Biochemist: The target is the rRNA methyltransferase spb1 from Giardia intestinalis, possibly just one domain. The site is mostly helical, with hydrophobic residues among charged ones. The binder is a nanobody, and numbering is sequential along each chain.

Target: MDFEARNKMSLSAVEKHNATLSTIQERLKNVFPDAKLIKVIDNTPPQSIGKGAHVTLQINCSDFKGLTLIRRHRLVSAVVDDLVESNRIHAISYLLSDK

Starting binder: QVQLVESGGGLVQAGGSLRLSCAASGSISGFIAVGWYRQAPGKERELVAAIYISIGKMYYADSVKGRFTISRDNAKNTVYLQMNSLKPEDTAVYYCAAKGADPPGLYWGQGTQVTVSS

Structure prediction before any mutation:
Amino acid sequence: MDFEARNKMSLSAVEKHNATLSTIQERLKNVFPDAKLIKVIDNTPPQSIGKGAHVTLQINCSDFKGLTLIRRHRLVSAVVDDLVESNRIHAISYLLSDK
Amino acid sequence: QVQLVESGGGLVQAGGSLRLSCAASGSISGFIAVGWYRQAPGKERELVAAIYISIGKMYYADSVKGRFTISRDNAKNTVYLQMNSLKPEDTAVYYCAAKGADPPGLYWGQGTQVTVSS
């Protein structure tokens, strides 16, 4: 594999990784339009780029009022389940507040 | 343990309408979310529309906003996708998916073909 082909493969993986982060952000904004904060924190180790994103999803939204912690996690994960099944997301952590 | 069966697909001319149905073998009131995905040949499966049942919120992809409407009938345990003003680029296999509460999991239907001719 020549240097240019290897560089294209590396850039394509980075571009898909960034597209995944953007997709998560846009979906979360769509589902939680009243949220005071939506932040997709990229925790992906550099050596794991291309092997699925590691993200923390931070959301402050009144829609969580009255939901248990487990229900909040399941609600948020439902937004991105297909990305987990397709290996675009490898790991998710949650910072969820009803404020 | 949840089965989802899609129906209502078919061939339609551009500008036409179709209504897809997703019938569940159990109560949809107990689901966290129910949605529609689509996959065209050579493309990744994409989320089209969803109902997030516990908070009463809907998702629509930008490409279908204003044309597609997701709804539910709890008595029939069925979720619908009303598709209006159809375009050739809406051609895909449409899948119903549901996220269950217990056990946690994502359940998929078998898919229904929608073909929009110009």

Structural biologist: Structures and outcomes alike are computed, not measured, with each effect drawn from comparing predicted interfaces.

Biochemist: Binder Y59, in CDR2, rests against target R27, N30 and V31. Is Y59H good or bad for binding?

Structural biologist: Bad, as predicted. The candidate has no reliable placement on the target. Histidine's smaller, more polar ring may cover that patch less well.

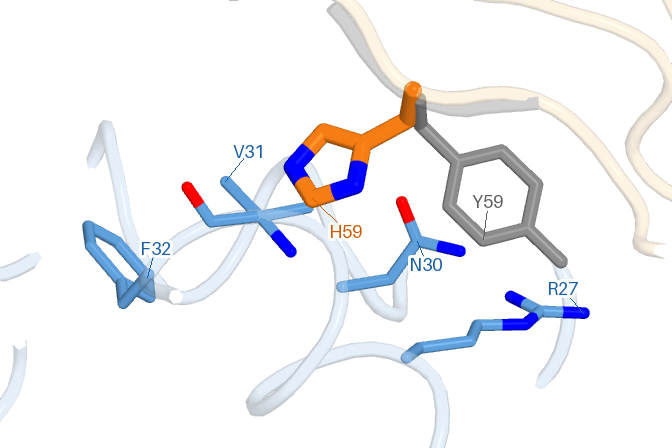
Y59H overlaid on the earlier pose near target R27, N30, V31 and F32, with the old side chain gray, the new orange and target residues blue. In every panel, a dashed line is a polar contact in that particular model; a bond that most other predictions lack is treated as absent in the text.

Biochemist: Binder I32, in CDR1, touches target R74 and L75. Would you estimate that I32V with Y59D improves, impairs or maintains binding?

Structural biologist: It likely impairs it greatly, and the modelled pose is uncertain. Aspartate replaces a broad ring with a short, charged group, and valine trims a hydrophobic contact, but their effects can't be separated.

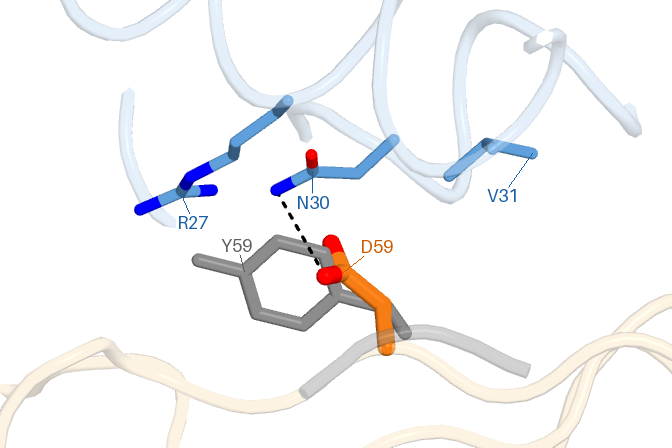
Y59D with target R27, N30 and V31.

Biochemist: At that same R27, N30 and V31 patch, does Y59M bind the target more tightly than the current lead?

Structural biologist: No, predicted binding is far weaker, with no dependable pose. Methionine is hydrophobic but flexible, suggesting that tyrosine's flat shape matters.

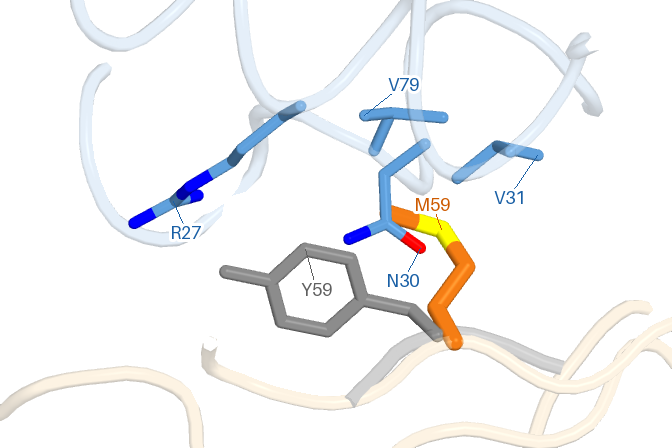
Y59M overlaid on the earlier pose near target R27, N30, V31 and V79.

Biochemist: How would you characterise Y59N, which replaces the same ring?

Structural biologist: Severely impaired binding is predicted, again without a trustworthy pose. Asparagine can form hydrogen bonds but probably lacks the surface to span those residues.

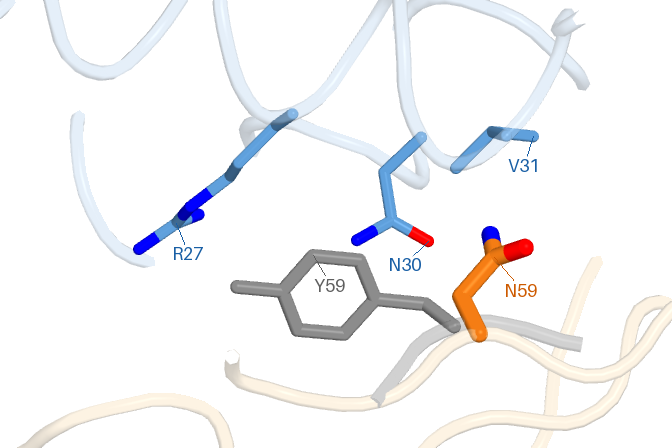
Y59N overlaid on the earlier pose near target R27, N30 and V31.

Biochemist: Binder I55, in CDR2, sits against target F32 and L75. Is I55M good or bad?

Structural biologist: Bad in the prediction, which leaves the contacts unresolved. This hydrophobic spot may prefer a compact, branched side chain. The starting design remains the current lead.

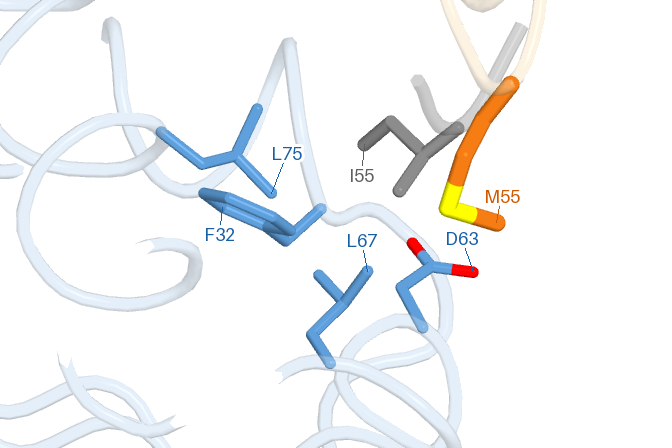
I55M overlaid on the earlier pose near target F32, D63, L67 and L75.

Biochemist: Binder G105, in CDR3, makes no consistent target contact. What is your estimate for G105P?

Structural biologist: It likely improves binding. Proline meets target D81 and binder L106 reaches target D82, though binder K99 loses its hydrogen bond to target S77. Proline restricts the backbone, which may hold the loop in a useful shape. This becomes the current lead.

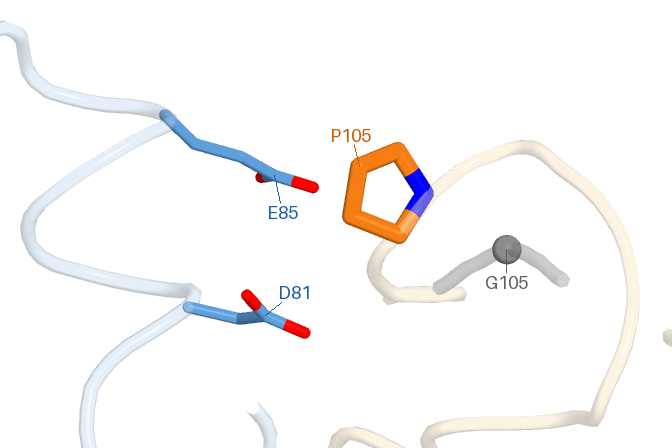
G105P with target D81 and E85.

Biochemist: Binder I32 touches target R74 and L75, while binder I55 touches target F32 and L75. Does I32Y with I55L bind more tightly?

Structural biologist: No, computed binding is weaker. Both positions keep their partners, the new tyrosine hydrogen-bonds to target R74, and binder K57 meets target V31. However, binder Y37 loses a hydrogen bond to target D82, and binder Y59 leaves V31. The new shapes may shift how the binder sits.

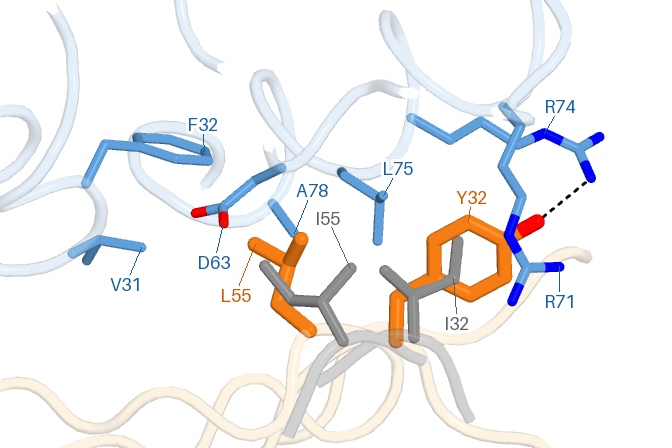
I32Y and I55L with target residues including F32, R74 and L75.

Biochemist: In the current lead, Y59 also touches and hydrogen-bonds to target E26. Characterise Y59H combined with I32M, which replaces the isoleucine against target R74 and L75.

Structural biologist: Greatly impaired binding is expected, and no pose is convincing. Y59H is already unfavorable alone, but in a different background, so methionine's share is unclear.

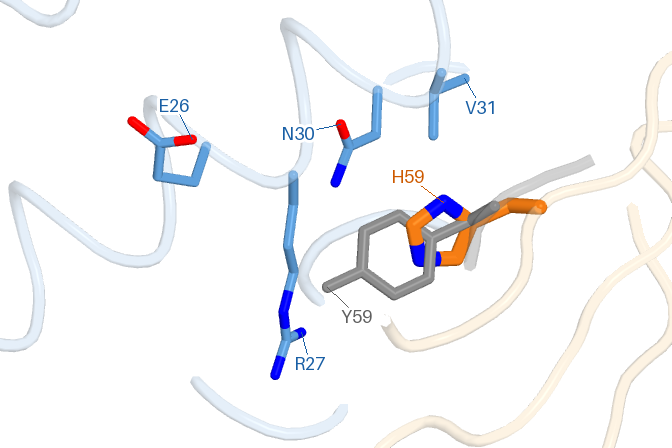
Y59H with target E26, R27, N30 and V31.

Biochemist: Binder Y52, in CDR2, lies against target V31, L75, A78 and V79. Binder K99, in CDR3, touches target A78 and forms a salt bridge with D81. Is Y52W with K99L good or bad?

Structural biologist: Very bad, by prediction, with no settled placement. Tryptophan may crowd the hydrophobic patch, and leucine cannot form the salt bridge. Either could be responsible.

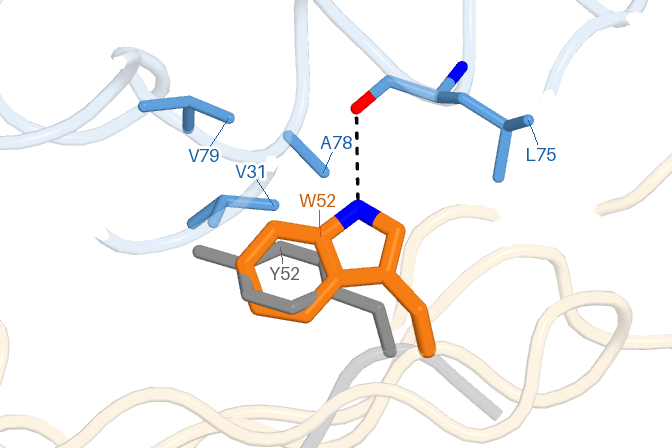
Y52W with target V31, L75, A78 and V79.

Biochemist: Y52 covers that patch, and binder P105 touches target D81. What do you estimate for Y52T with P105S?

Structural biologist: The pair likely impairs binding severely, and the contacts can't be read reliably. Threonine may leave the patch underfilled while serine loosens the loop, though neither mutation is isolated.

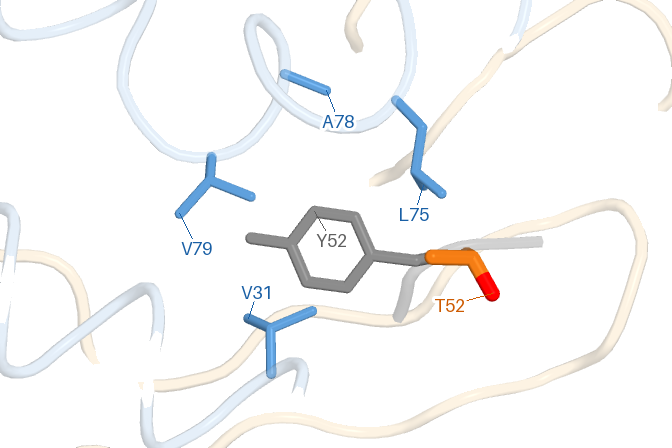
Y52T overlaid on the earlier pose near target V31, L75, A78 and V79.

Biochemist: Binder L106, in CDR3, contacts target D81, D82 and E85, with a backbone hydrogen bond to E85. Does L106I bind more tightly?

Structural biologist: No, modelled binding is far weaker. Isoleucine keeps only D81, and binder Y37 and W108 lose hydrogen bonds to target D82 and E85, respectively. Gains elsewhere, including binder K99 bonding to target S77, don't compensate. Branching next to the backbone may fit poorly against this helix.

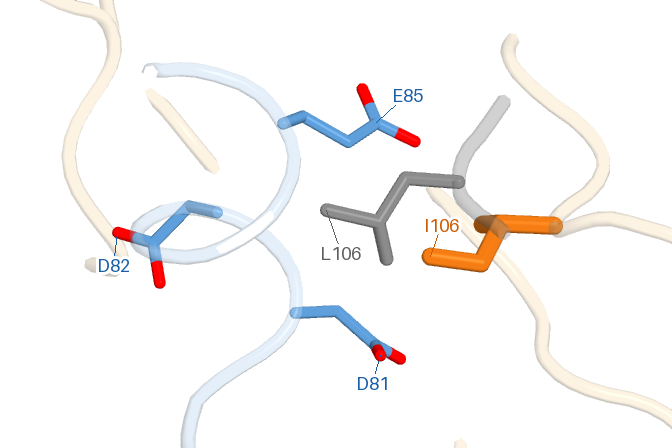
L106I with target D81, D82 and E85.

Biochemist: Characterise L106F, which replaces the same leucine along that acidic stretch.

Structural biologist: Strongly impaired binding is predicted, without a credible pose. Since isoleucine also fares badly, leucine's shape seems to matter beyond its hydrophobicity.

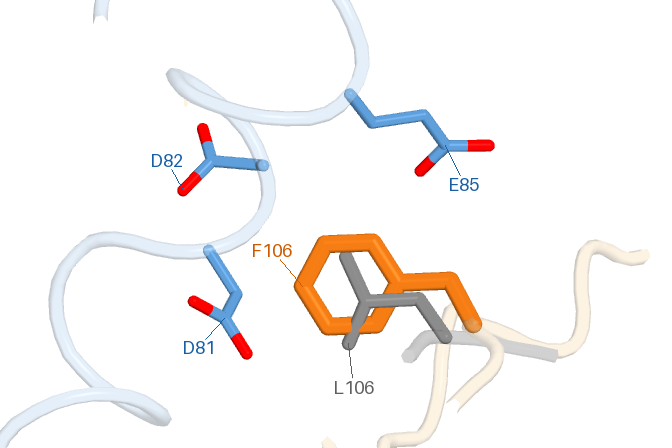
L106F with target D81, D82 and E85.

Biochemist: Binder A101, in CDR3, only grazes target R74. Is A101D good or bad?

Structural biologist: Good, according to the prediction. Aspartate forms a salt bridge with target R71, and its negative charge plausibly suits this arginine-bearing edge. The current lead now carries G105P and A101D.

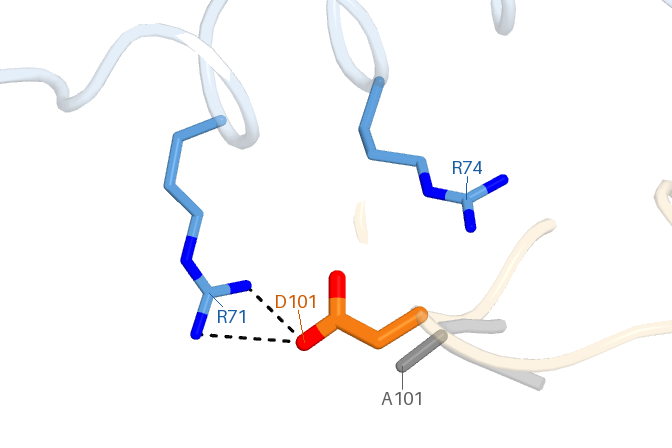
A101D with target R71 and R74.

Biochemist: Binder K99 still touches target A78 and pairs with D81. Does K99R improve, impair or maintain binding?

Structural biologist: It likely maintains it. Arginine keeps those contacts and adds a hydrogen bond to target S77, while binder K57 loses its salt bridge to target D34. Either positive side chain seems adequate, and the current lead keeps lysine.

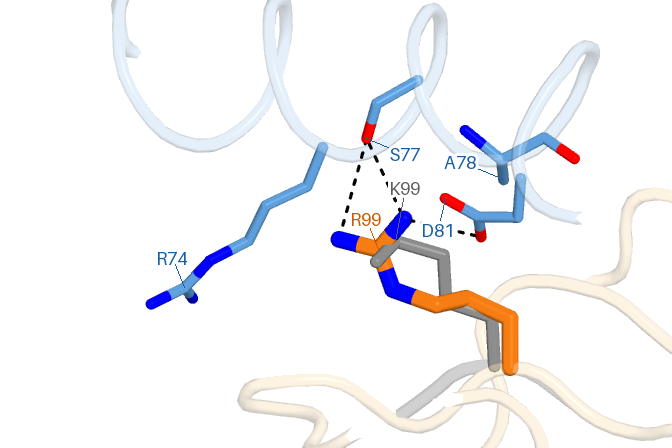
K99R with target R74, S77, A78 and D81.

Biochemist: Binder K57, in CDR2, forms salt bridges with target D34 and D63, while binder G100, in CDR3, has no stable contact. Does K57R with G100T bind more tightly?

Structural biologist: Yes, tighter binding is predicted. Arginine keeps D63, gives up D34, lies against target V31 and P33, and hydrogen-bonds to V31's backbone. Binder T100 makes a backbone hydrogen bond with target R74. Elsewhere, binder I32, E44 and L47 gain contacts, while binder Y59 and Y60 lose links to target E26 and N30, respectively. Arginine's broader tip or a steadier CDR3 could explain the gain. Both mutations join the current lead.

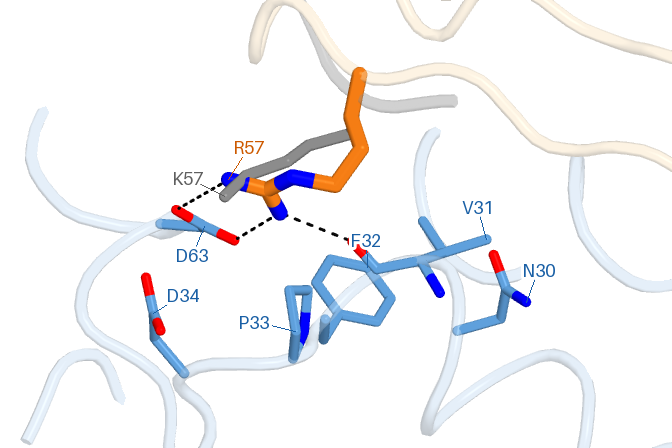
K57R with target residues including V31, P33, D34 and D63.

Biochemist: Binder K99 now touches target R74 and A78, hydrogen-bonds to S77 and pairs with D81. How would you characterise K99F?

Structural biologist: Impaired binding is expected. The ring rests on target A78 and D81 but can form neither the salt bridge nor the hydrogen bond, which probably explains the drop. Binder R45 and R57 gain salt bridges, while binder E44 loses its pairing with target R88. Lysine stays.

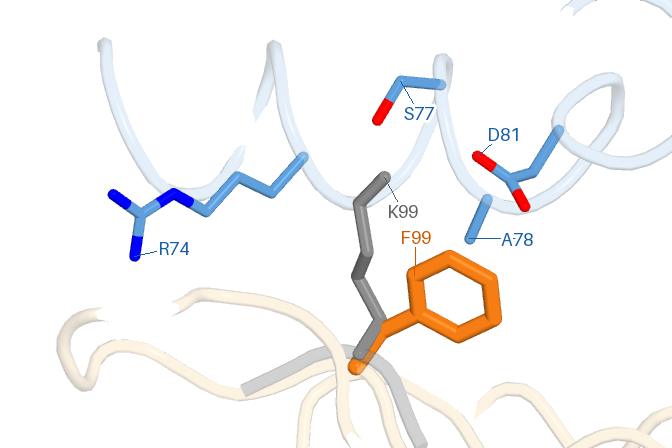
K99F with target R74, S77, A78 and D81.

Biochemist: Which candidate is best overall?

Structural biologist: The one carrying K57R, G100T, A101D and G105P. It is predicted to be far better than the start, with a confidently modelled interface.

Final binder: QVQLVESGGGLVQAGGSLRLSCAASGSISGFIAVGWYRQAPGKERELVAAIYISIGRMYYADSVKGRFTISRDNAKNTVYLQMNSLKPEDTAVYYCAAKTDDPPPLYWGQGTQVTVSS

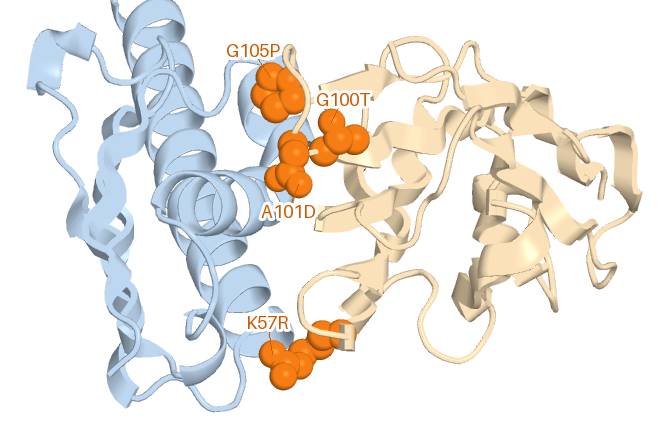
The final complex, with the target pale blue, the binder pale orange and side chains that differ from the start as orange spheres.

Biochemist: What does this target want from a binder?

Structural biologist: The predictions favor a closely fitted hydrophobic center, with binder I32, Y52 and I55 around target L75, and tyrosine at binder position 59 against target R27, N30 and V31. The evidence for I32 and Y52 comes only from paired mutations.

Around that center they favor complementary charges: binder D101 facing target R71, and lysine or arginine at 99 facing target D81. Binder R57 and T100 are supported as a pair. In CDR3, proline is preferred at 105 and leucine at 106.

They argue against smaller or nonaromatic replacements for Y59, removing the charge at 99, and assuming that hydrophobic residues are interchangeable at 55 or 106.